Biochemist: The target is the chi subunit of DNA polymerase III from Acinetobacter. Its sequence is: MHKISFYLIEKKPQRQVDLACRLCQQIYKKHRIWLYFADQQACEEFDLQLWQFDQSSFIGHGIDQQDAQICLSLTPPNPTFEVCINLSGQPMNITELPHSALHLIEIVGNNEQDKQLAREAFKFYRKLGIEPNVHKI

The starting design is a 64-residue minibinder: MEEFLRETRDIFYWADENNDAEGLRRKLAEYADRNPLTPEEEEFQAAKREAFLREFYAREAARQ

Where does it sit?

Structural biologist: All the structures and binding effects here are predictions, not measurements. The binder's first and third helices cover a site spanning helix, loop and strand. The target offers the aromatic rings of Trp51 and Phe58, an acidic Asp47, and exposed backbone available for hydrogen bonds.

Biochemist: Take Tyr13Val with Ala51Leu in the binder. What happens?

Structural biologist: Tyr13 lies against the target's His61 and Gly62, hydrogen bonding to both backbones and the histidine ring, while Ala51 meets target Ser57. The mutant is predicted to bind more weakly than the starting design, our incumbent. It has no reliable placement. Valine cannot make tyrosine's side-chain hydrogen bonds and leucine may crowd the loop, so either could be responsible.

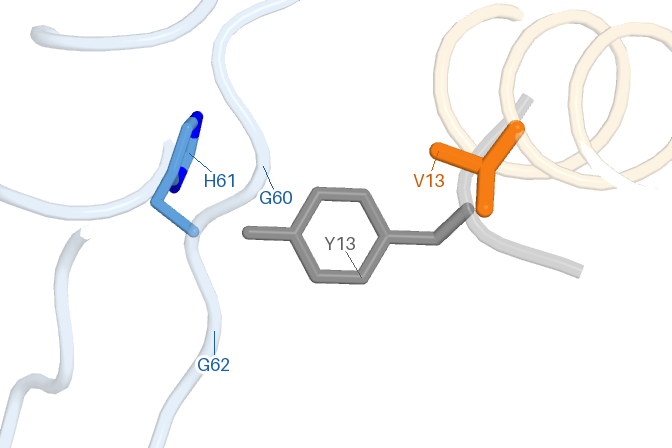
Tyr13Val, with the old side chain gray, the new one orange, and target Gly60, His61 and Gly62 blue. Dashes in these pictures mark polar contacts in a single prediction; some don't hold up in repeat predictions, and the text doesn't count them.

Biochemist: What about Ala58Glu, in the third helix?

Structural biologist: Ala58 makes no consistent contact with the target. The mutant is inferior by the score. Its position on the target is uncertain, and the contacts offer no explanation.

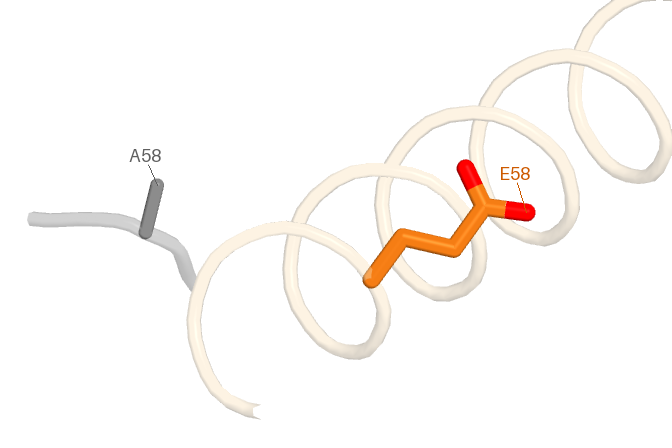
Ala58Glu overlaid on the incumbent's pose, with no target residue near enough to draw.

Biochemist: And Tyr13Arg?

Structural biologist: This replaces the ring bonded to target His61 and Gly62, and the modelled interaction gets much weaker. No dependable arrangement emerges. In this sequence, arginine apparently cannot make up for the tyrosine's contacts.

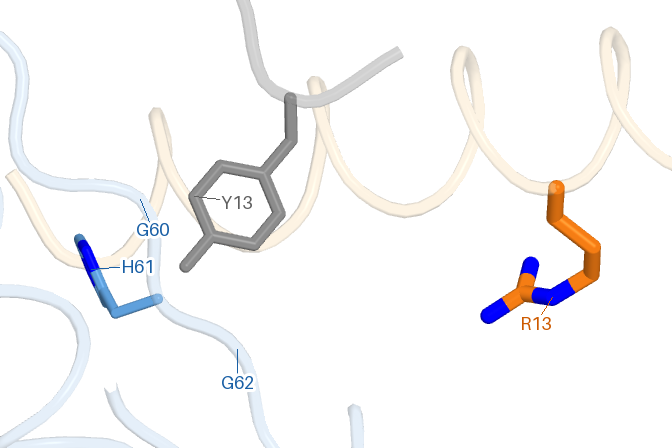
Tyr13Arg overlaid on the incumbent's pose beside target Gly60, His61 and Gly62.

Biochemist: How does Thr8Asp with Arg49Asn fare?

Structural biologist: Thr8, in the first helix, grazes target Trp51, and Arg49, in the third, has no regular partner on the target. The predicted loss is large, and the binder cannot be placed with confidence. A carboxylate beside the tryptophan may be costly, though the effect of Arg49Asn cannot be separated out.

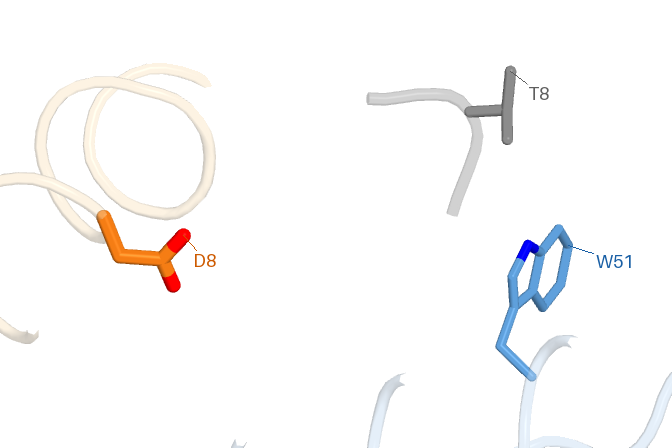
Thr8Asp overlaid on the incumbent's pose near target Trp51.

Biochemist: Suppose the substitution is Thr8Ser alone.

Structural biologist: That keeps the hydroxyl and removes a methyl group at the edge of target Trp51. The mutant is predicted to bind much more weakly, with no trustworthy pose. Such a faint original contact does not explain so large an effect.

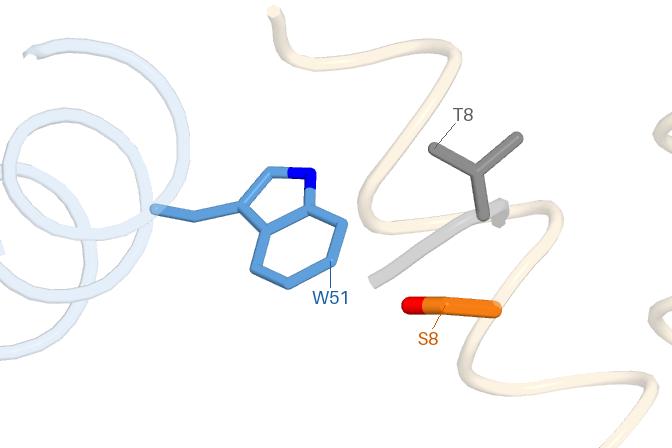
Thr8Ser overlaid on the incumbent's pose next to target Trp51.

Biochemist: What do Glu3Arg and Glu17Arg do together?

Structural biologist: Both reverse charges on the first helix, where Glu3 has no lasting target contact and Glu17 brushes target Gln65. The modelled interaction gets stronger, making this the incumbent. Arg3 remains unengaged, while Arg17 lightly meets target Gln65 and Asp67. Binder Glu55 gains a hydrogen bond to target Tyr28, and binder Tyr13 loses its bond to the backbone of target His61. Positive charge near the aspartate plausibly helps, but this mutant cannot divide the credit.

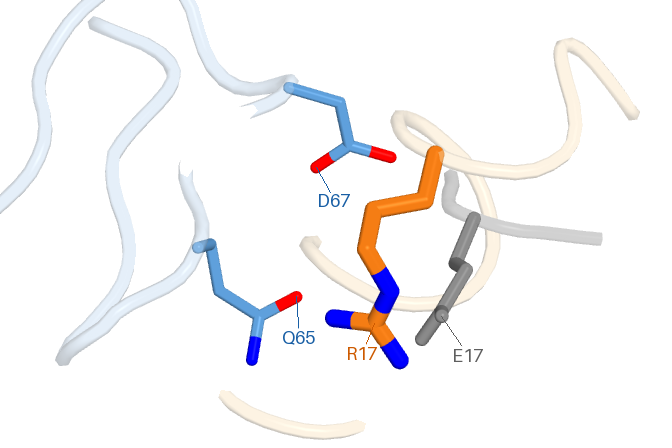
Glu17Arg with target Gln65 and Asp67.

Biochemist: What does Tyr13Arg do in this background?

Structural biologist: Here Tyr13 rests against target Trp51, Phe58 and His61, hydrogen bonding to the histidine. The mutant is predicted to bind much more tightly and becomes the incumbent. Arg13 forms a salt bridge with target Asp47, bonds to the side chain and backbone of target His61, and contacts the adjacent Gly62. Binder Arg17 also settles against target Gln65 and pairs with target Asp67. The same substitution was a large predicted loss before, so its value seems to depend on one or both charge reversals.

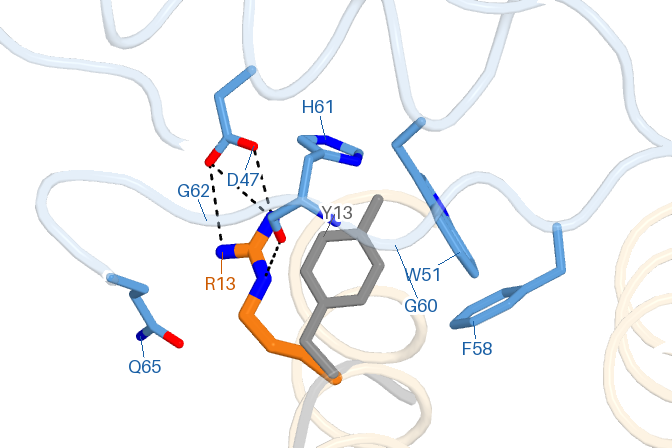
Tyr13Arg among target Asp47, Trp51, Phe58, His61, Gly62 and Gln65.

Biochemist: And Leu5Glu, near the start of that helix?

Structural biologist: Leu5 lies against target Trp51 and Gln52, and its backbone hydrogen bonds to the tryptophan. The mutant is far inferior by the score. Its placement is unresolved, possibly because a charged group is costly to shield from water against that ring.

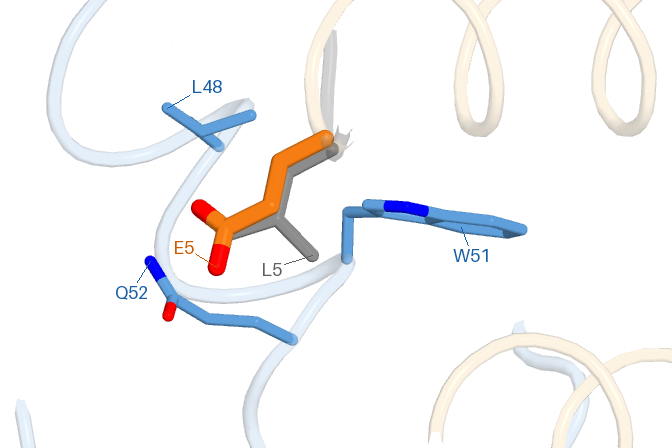
Leu5Glu overlaid on the incumbent's pose by target Leu48, Trp51 and Gln52.

Biochemist: What comes of Phe44Val?

Structural biologist: From the third helix, Phe44 covers target Trp51, Gln52 and Gln55. The substitution brings a large predicted loss and leaves no convincing complex. A short, branched valine probably cannot span the surface that the ring covers.

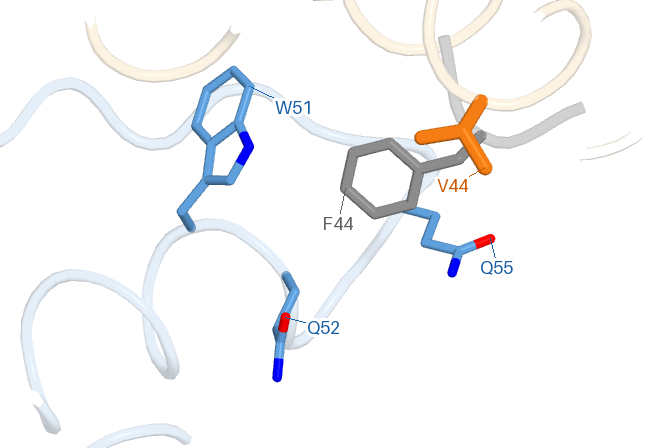
Phe44Val facing target Trp51, Gln52 and Gln55.

Biochemist: How about Phe12Met?

Structural biologist: Phe12, on the first helix, touches both Trp51 and Phe58 of the target. The modelled interaction gets weaker. Methionine still reaches both rings, but binder Glu55 loses its hydrogen bond to target Tyr28. A flexible chain may fit these aromatic neighbours less snugly than a flat ring.

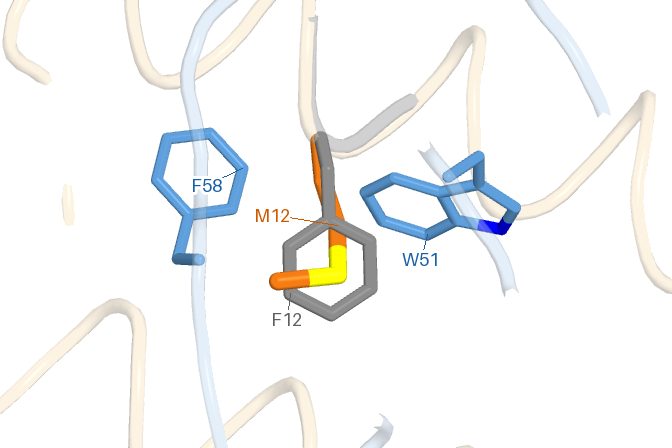
Phe12Met with target Trp51 and Phe58.

Biochemist: Consider Glu43Ser, Phe44Thr and Ala51Thr together.

Structural biologist: Glu43 skims target Gln55, Phe44 covers target Trp51, Gln52 and Gln55, and Ala51 sits against target Ser57 and Phe58. This mutant is predicted to bind much more weakly, and its pose is uncertain. Losing the binder's ring could suffice, judging by Phe44Val, though the other substitutions may contribute.

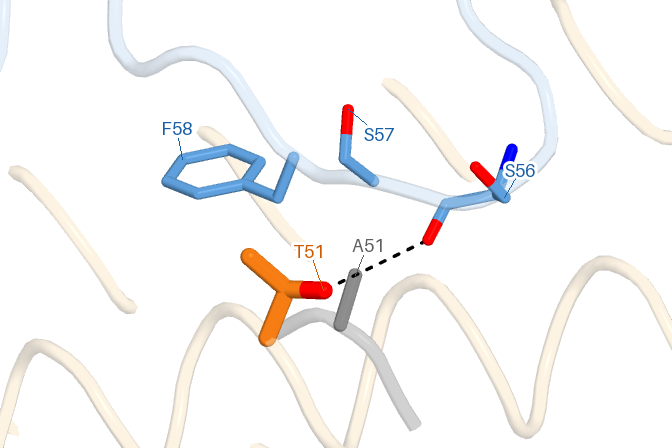
Ala51Thr beside target Ser56, Ser57 and Phe58.

Biochemist: What of Thr8Ile, Phe12Tyr and Ala51Ile?

Structural biologist: Thr8 borders target Trp51, Phe12 meets that ring and target Phe58, and Ala51 adjoins target Ser57 and Phe58. By the score, the mutant is far inferior. It finds no reliable position. All three side chains grow, so crowding is plausible, but none can be singled out.

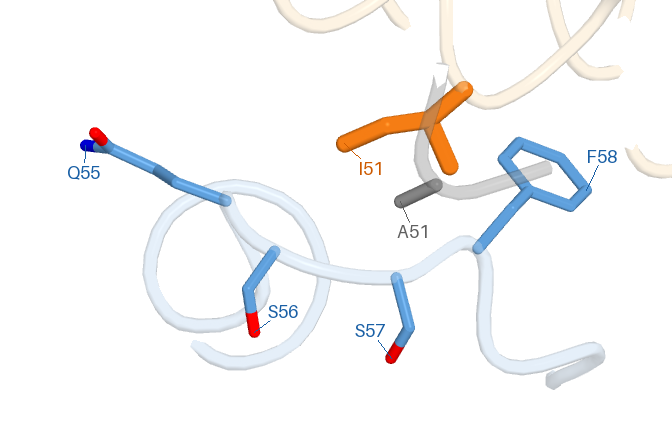
Ala51Ile beside target Gln55, Ser56, Ser57 and Phe58.

Biochemist: And Lys48Tyr?

Structural biologist: Lys48, on the third helix, hydrogen bonds to the target backbone at Trp51, Asp54 and Ser57. It also lies along target Trp51 and Gln55, sharing a backbone-to-backbone bond with the latter. The modelled interaction gets much weaker, with no well-defined pose. Tyrosine presumably cannot imitate an ammonium group donating to several carbonyl oxygens at once.

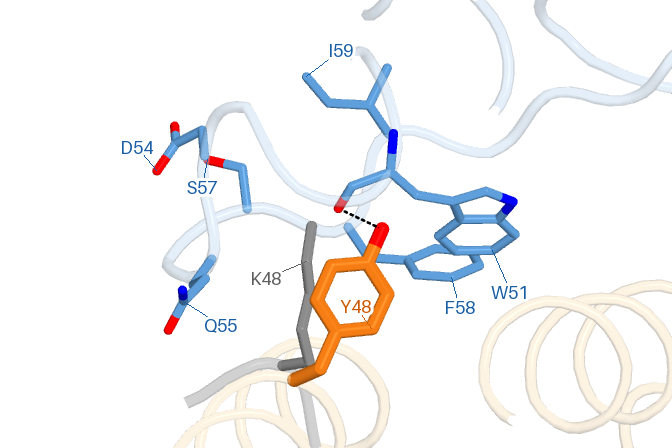
Lys48Tyr among target Trp51, Asp54, Gln55, Ser57, Phe58 and Ile59.

Biochemist: What happens with Arg17Ser, Lys48Ile and Glu55Val?

Structural biologist: Arg17 engages target Gln65 and Asp67, Lys48 holds the target's loop backbone, and Glu55 bonds to target Tyr28. There is a large predicted loss, and the new contacts cannot be assigned reliably. Isoleucine and valine lack hydrogen-bonding side chains, and serine cannot form a salt bridge, so several losses may add up.

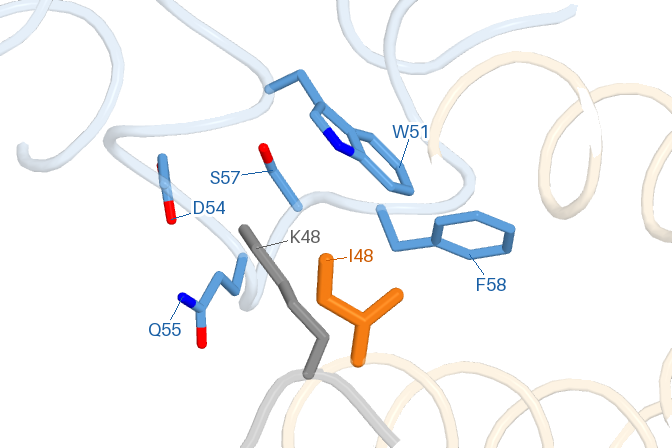
Lys48Ile among target Trp51, Asp54, Gln55, Ser57 and Phe58.

Biochemist: And Arg13Leu with Phe52Thr?

Structural biologist: Arg13 links target Asp47, His61 and Gly62, while Phe52 leans on target Phe58. The mutant is predicted to bind much more weakly. Both new side chains touch target Phe58, but the arginine's polar bonds vanish. Binder Phe12 also leaves target Phe58, binder Arg17 no longer rests on target Gln65, and binder Leu5 loses its backbone bond to target Trp51. Nonpolar contact seems a poor replacement for that network, although removing the Phe52 ring may matter too.

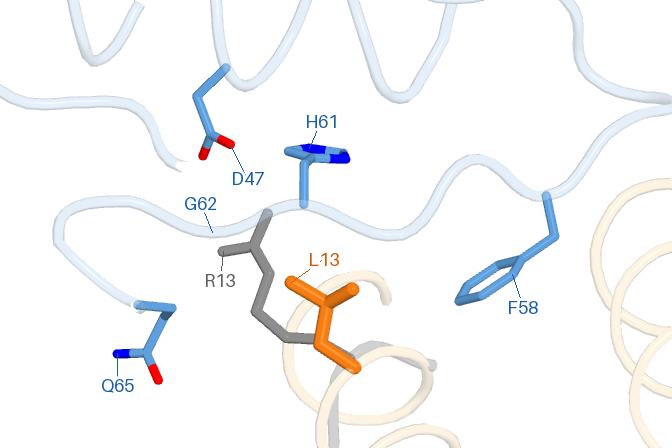
Arg13Leu with target Asp47, Phe58, His61, Gly62 and Gln65.

Biochemist: How do Thr8Ser, Glu41Met and Ala58Glu behave together?

Structural biologist: Thr8 just reaches target Trp51, and neither Glu41 nor Ala58 has a steady partner on the target. The mutant is superior by the score and becomes the incumbent. Glu58 forms a salt bridge with target Lys29, Ser8 still grazes the tryptophan, and Met41 stays unengaged. Binder Glu55 gains contact with target Phe58, while binder Leu5 loses its packing against target Trp51 and binder Arg17 its bridge to target Asp67. The new charge pair may help, but Thr8Ser and Ala58Glu were each predicted losses in the starting design, so no single substitution earns the credit.

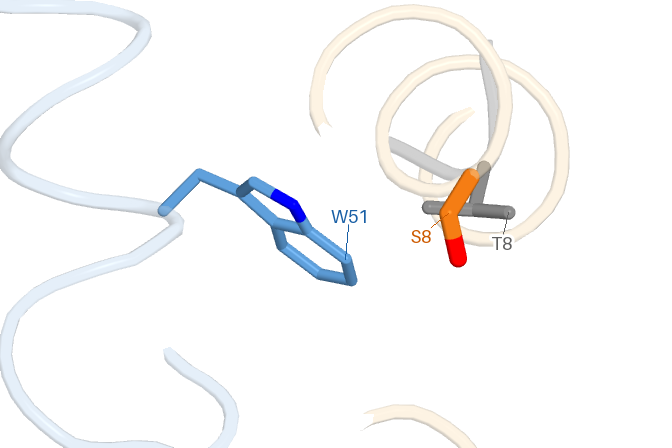
Thr8Ser next to target Trp51.

Biochemist: What about Glu2Phe, Leu5Gln and Asp16Gln?

Structural biologist: Glu2 brushes target Leu48, Leu5 contacts target Gln52 and bonds through its backbone to target Trp51, and Asp16 meets target Phe58. The result is a predicted loss. Those contacts persist, and Gln5 adds packing and a hydrogen bond with the tryptophan. However, binder Arg13 loses its bond to the target's His61 side chain, and binder Arg17 its packing against target Gln65. These losses may outweigh the local additions.

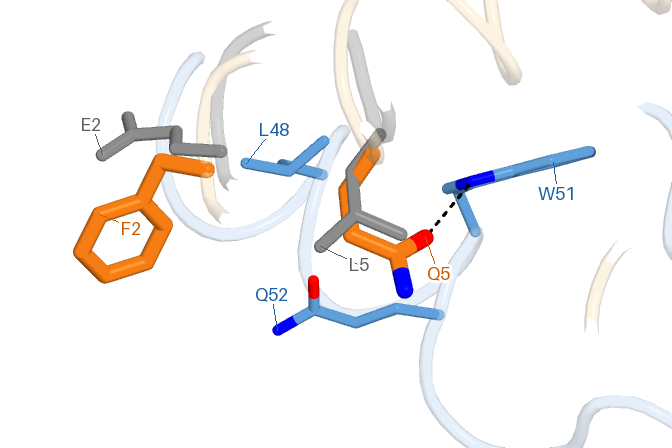
Leu5Gln and Glu2Phe with target Leu48, Trp51 and Gln52.

Biochemist: And Arg54Leu?

Structural biologist: Arg54, on the third helix, hydrogen bonds to the backbone of target Ser56. Predicted binding is essentially unchanged, so the incumbent stays. Leucine makes no regular target contact, suggesting that the arginine's bond adds little, perhaps because water serves as well.

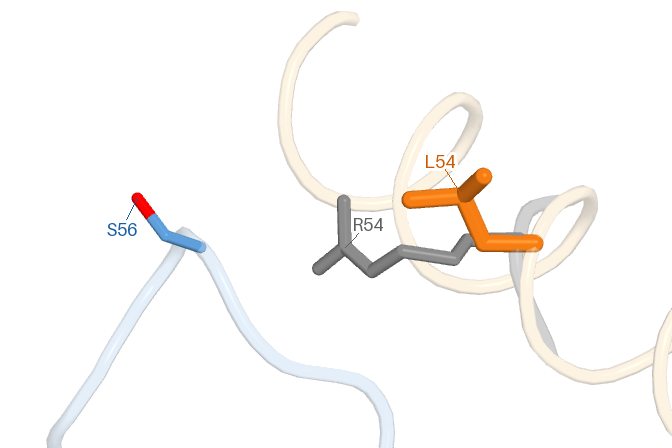
Arg54Leu near target Ser56.

Biochemist: What does Arg17Glu do?

Structural biologist: It restores the original residue where Arg17 rests on target Gln65. The modelled interaction gets much weaker. Glutamate only skims that glutamine, and binder Arg13 loses its bond to the target's His61 side chain, although binder Glu2 gains contact with target Leu48. This isolates position 17 as important, and repulsion from nearby target Asp67 is a plausible reason.

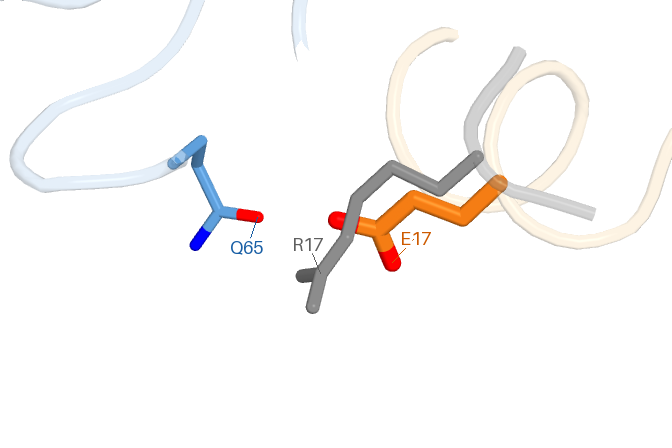
Arg17Glu near target Gln65.

Biochemist: Which design is best overall?

Structural biologist: The one carrying Glu3Arg, Thr8Ser, Tyr13Arg, Glu17Arg, Glu41Met and Ala58Glu. It is predicted to bind much more tightly than the start, with a confidently modelled interface. Its sequence is: MERFLRESRDIFRWADRNNDAEGLRRKLAEYADRNPLTPEMEEFQAAKREAFLREFYEREAARQ

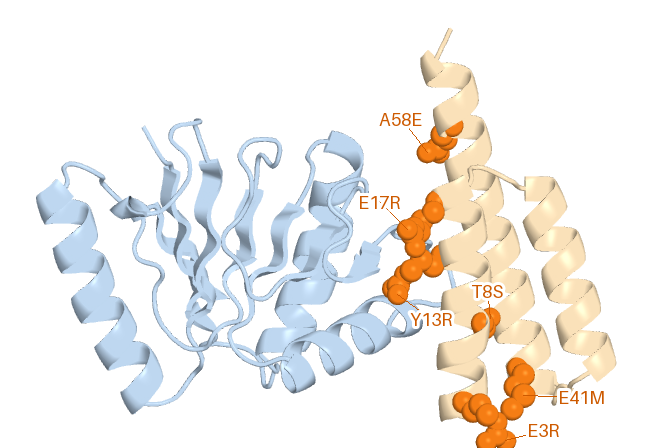
The whole final complex, with the target pale blue, the binder pale orange, and side chains that differ from the start as orange spheres.

Biochemist: So what does this target want from a binder?

Structural biologist: The predictions favor a nonpolar centre around target Trp51 and Phe58, with binder Phe12 and Phe44 as rings and Leu5 alongside. Binder Phe52 and a small Ala51 also look useful, though they change only in combinations. Binder Lys48 supplies hydrogen bonds to the target's loop backbone.

Around that centre, they favor complementary charges: binder Arg9 and Arg13 at target Asp47, with Arg13 also reaching target His61, and binder Arg17 near target Gln65 and Asp67. On the other flank, binder Glu55 and Glu58 pair with target Lys29, and Glu55 bonds to target Tyr28.

They disfavor acidic residues at binder positions 5 and 17, shrinking Phe44, replacing Lys48, and probably adding bulk at position 51. Binder Arg54 appears dispensable. Context matters too, since arginine at binder position 13 is favored only with the first helix's charge reversals already in place.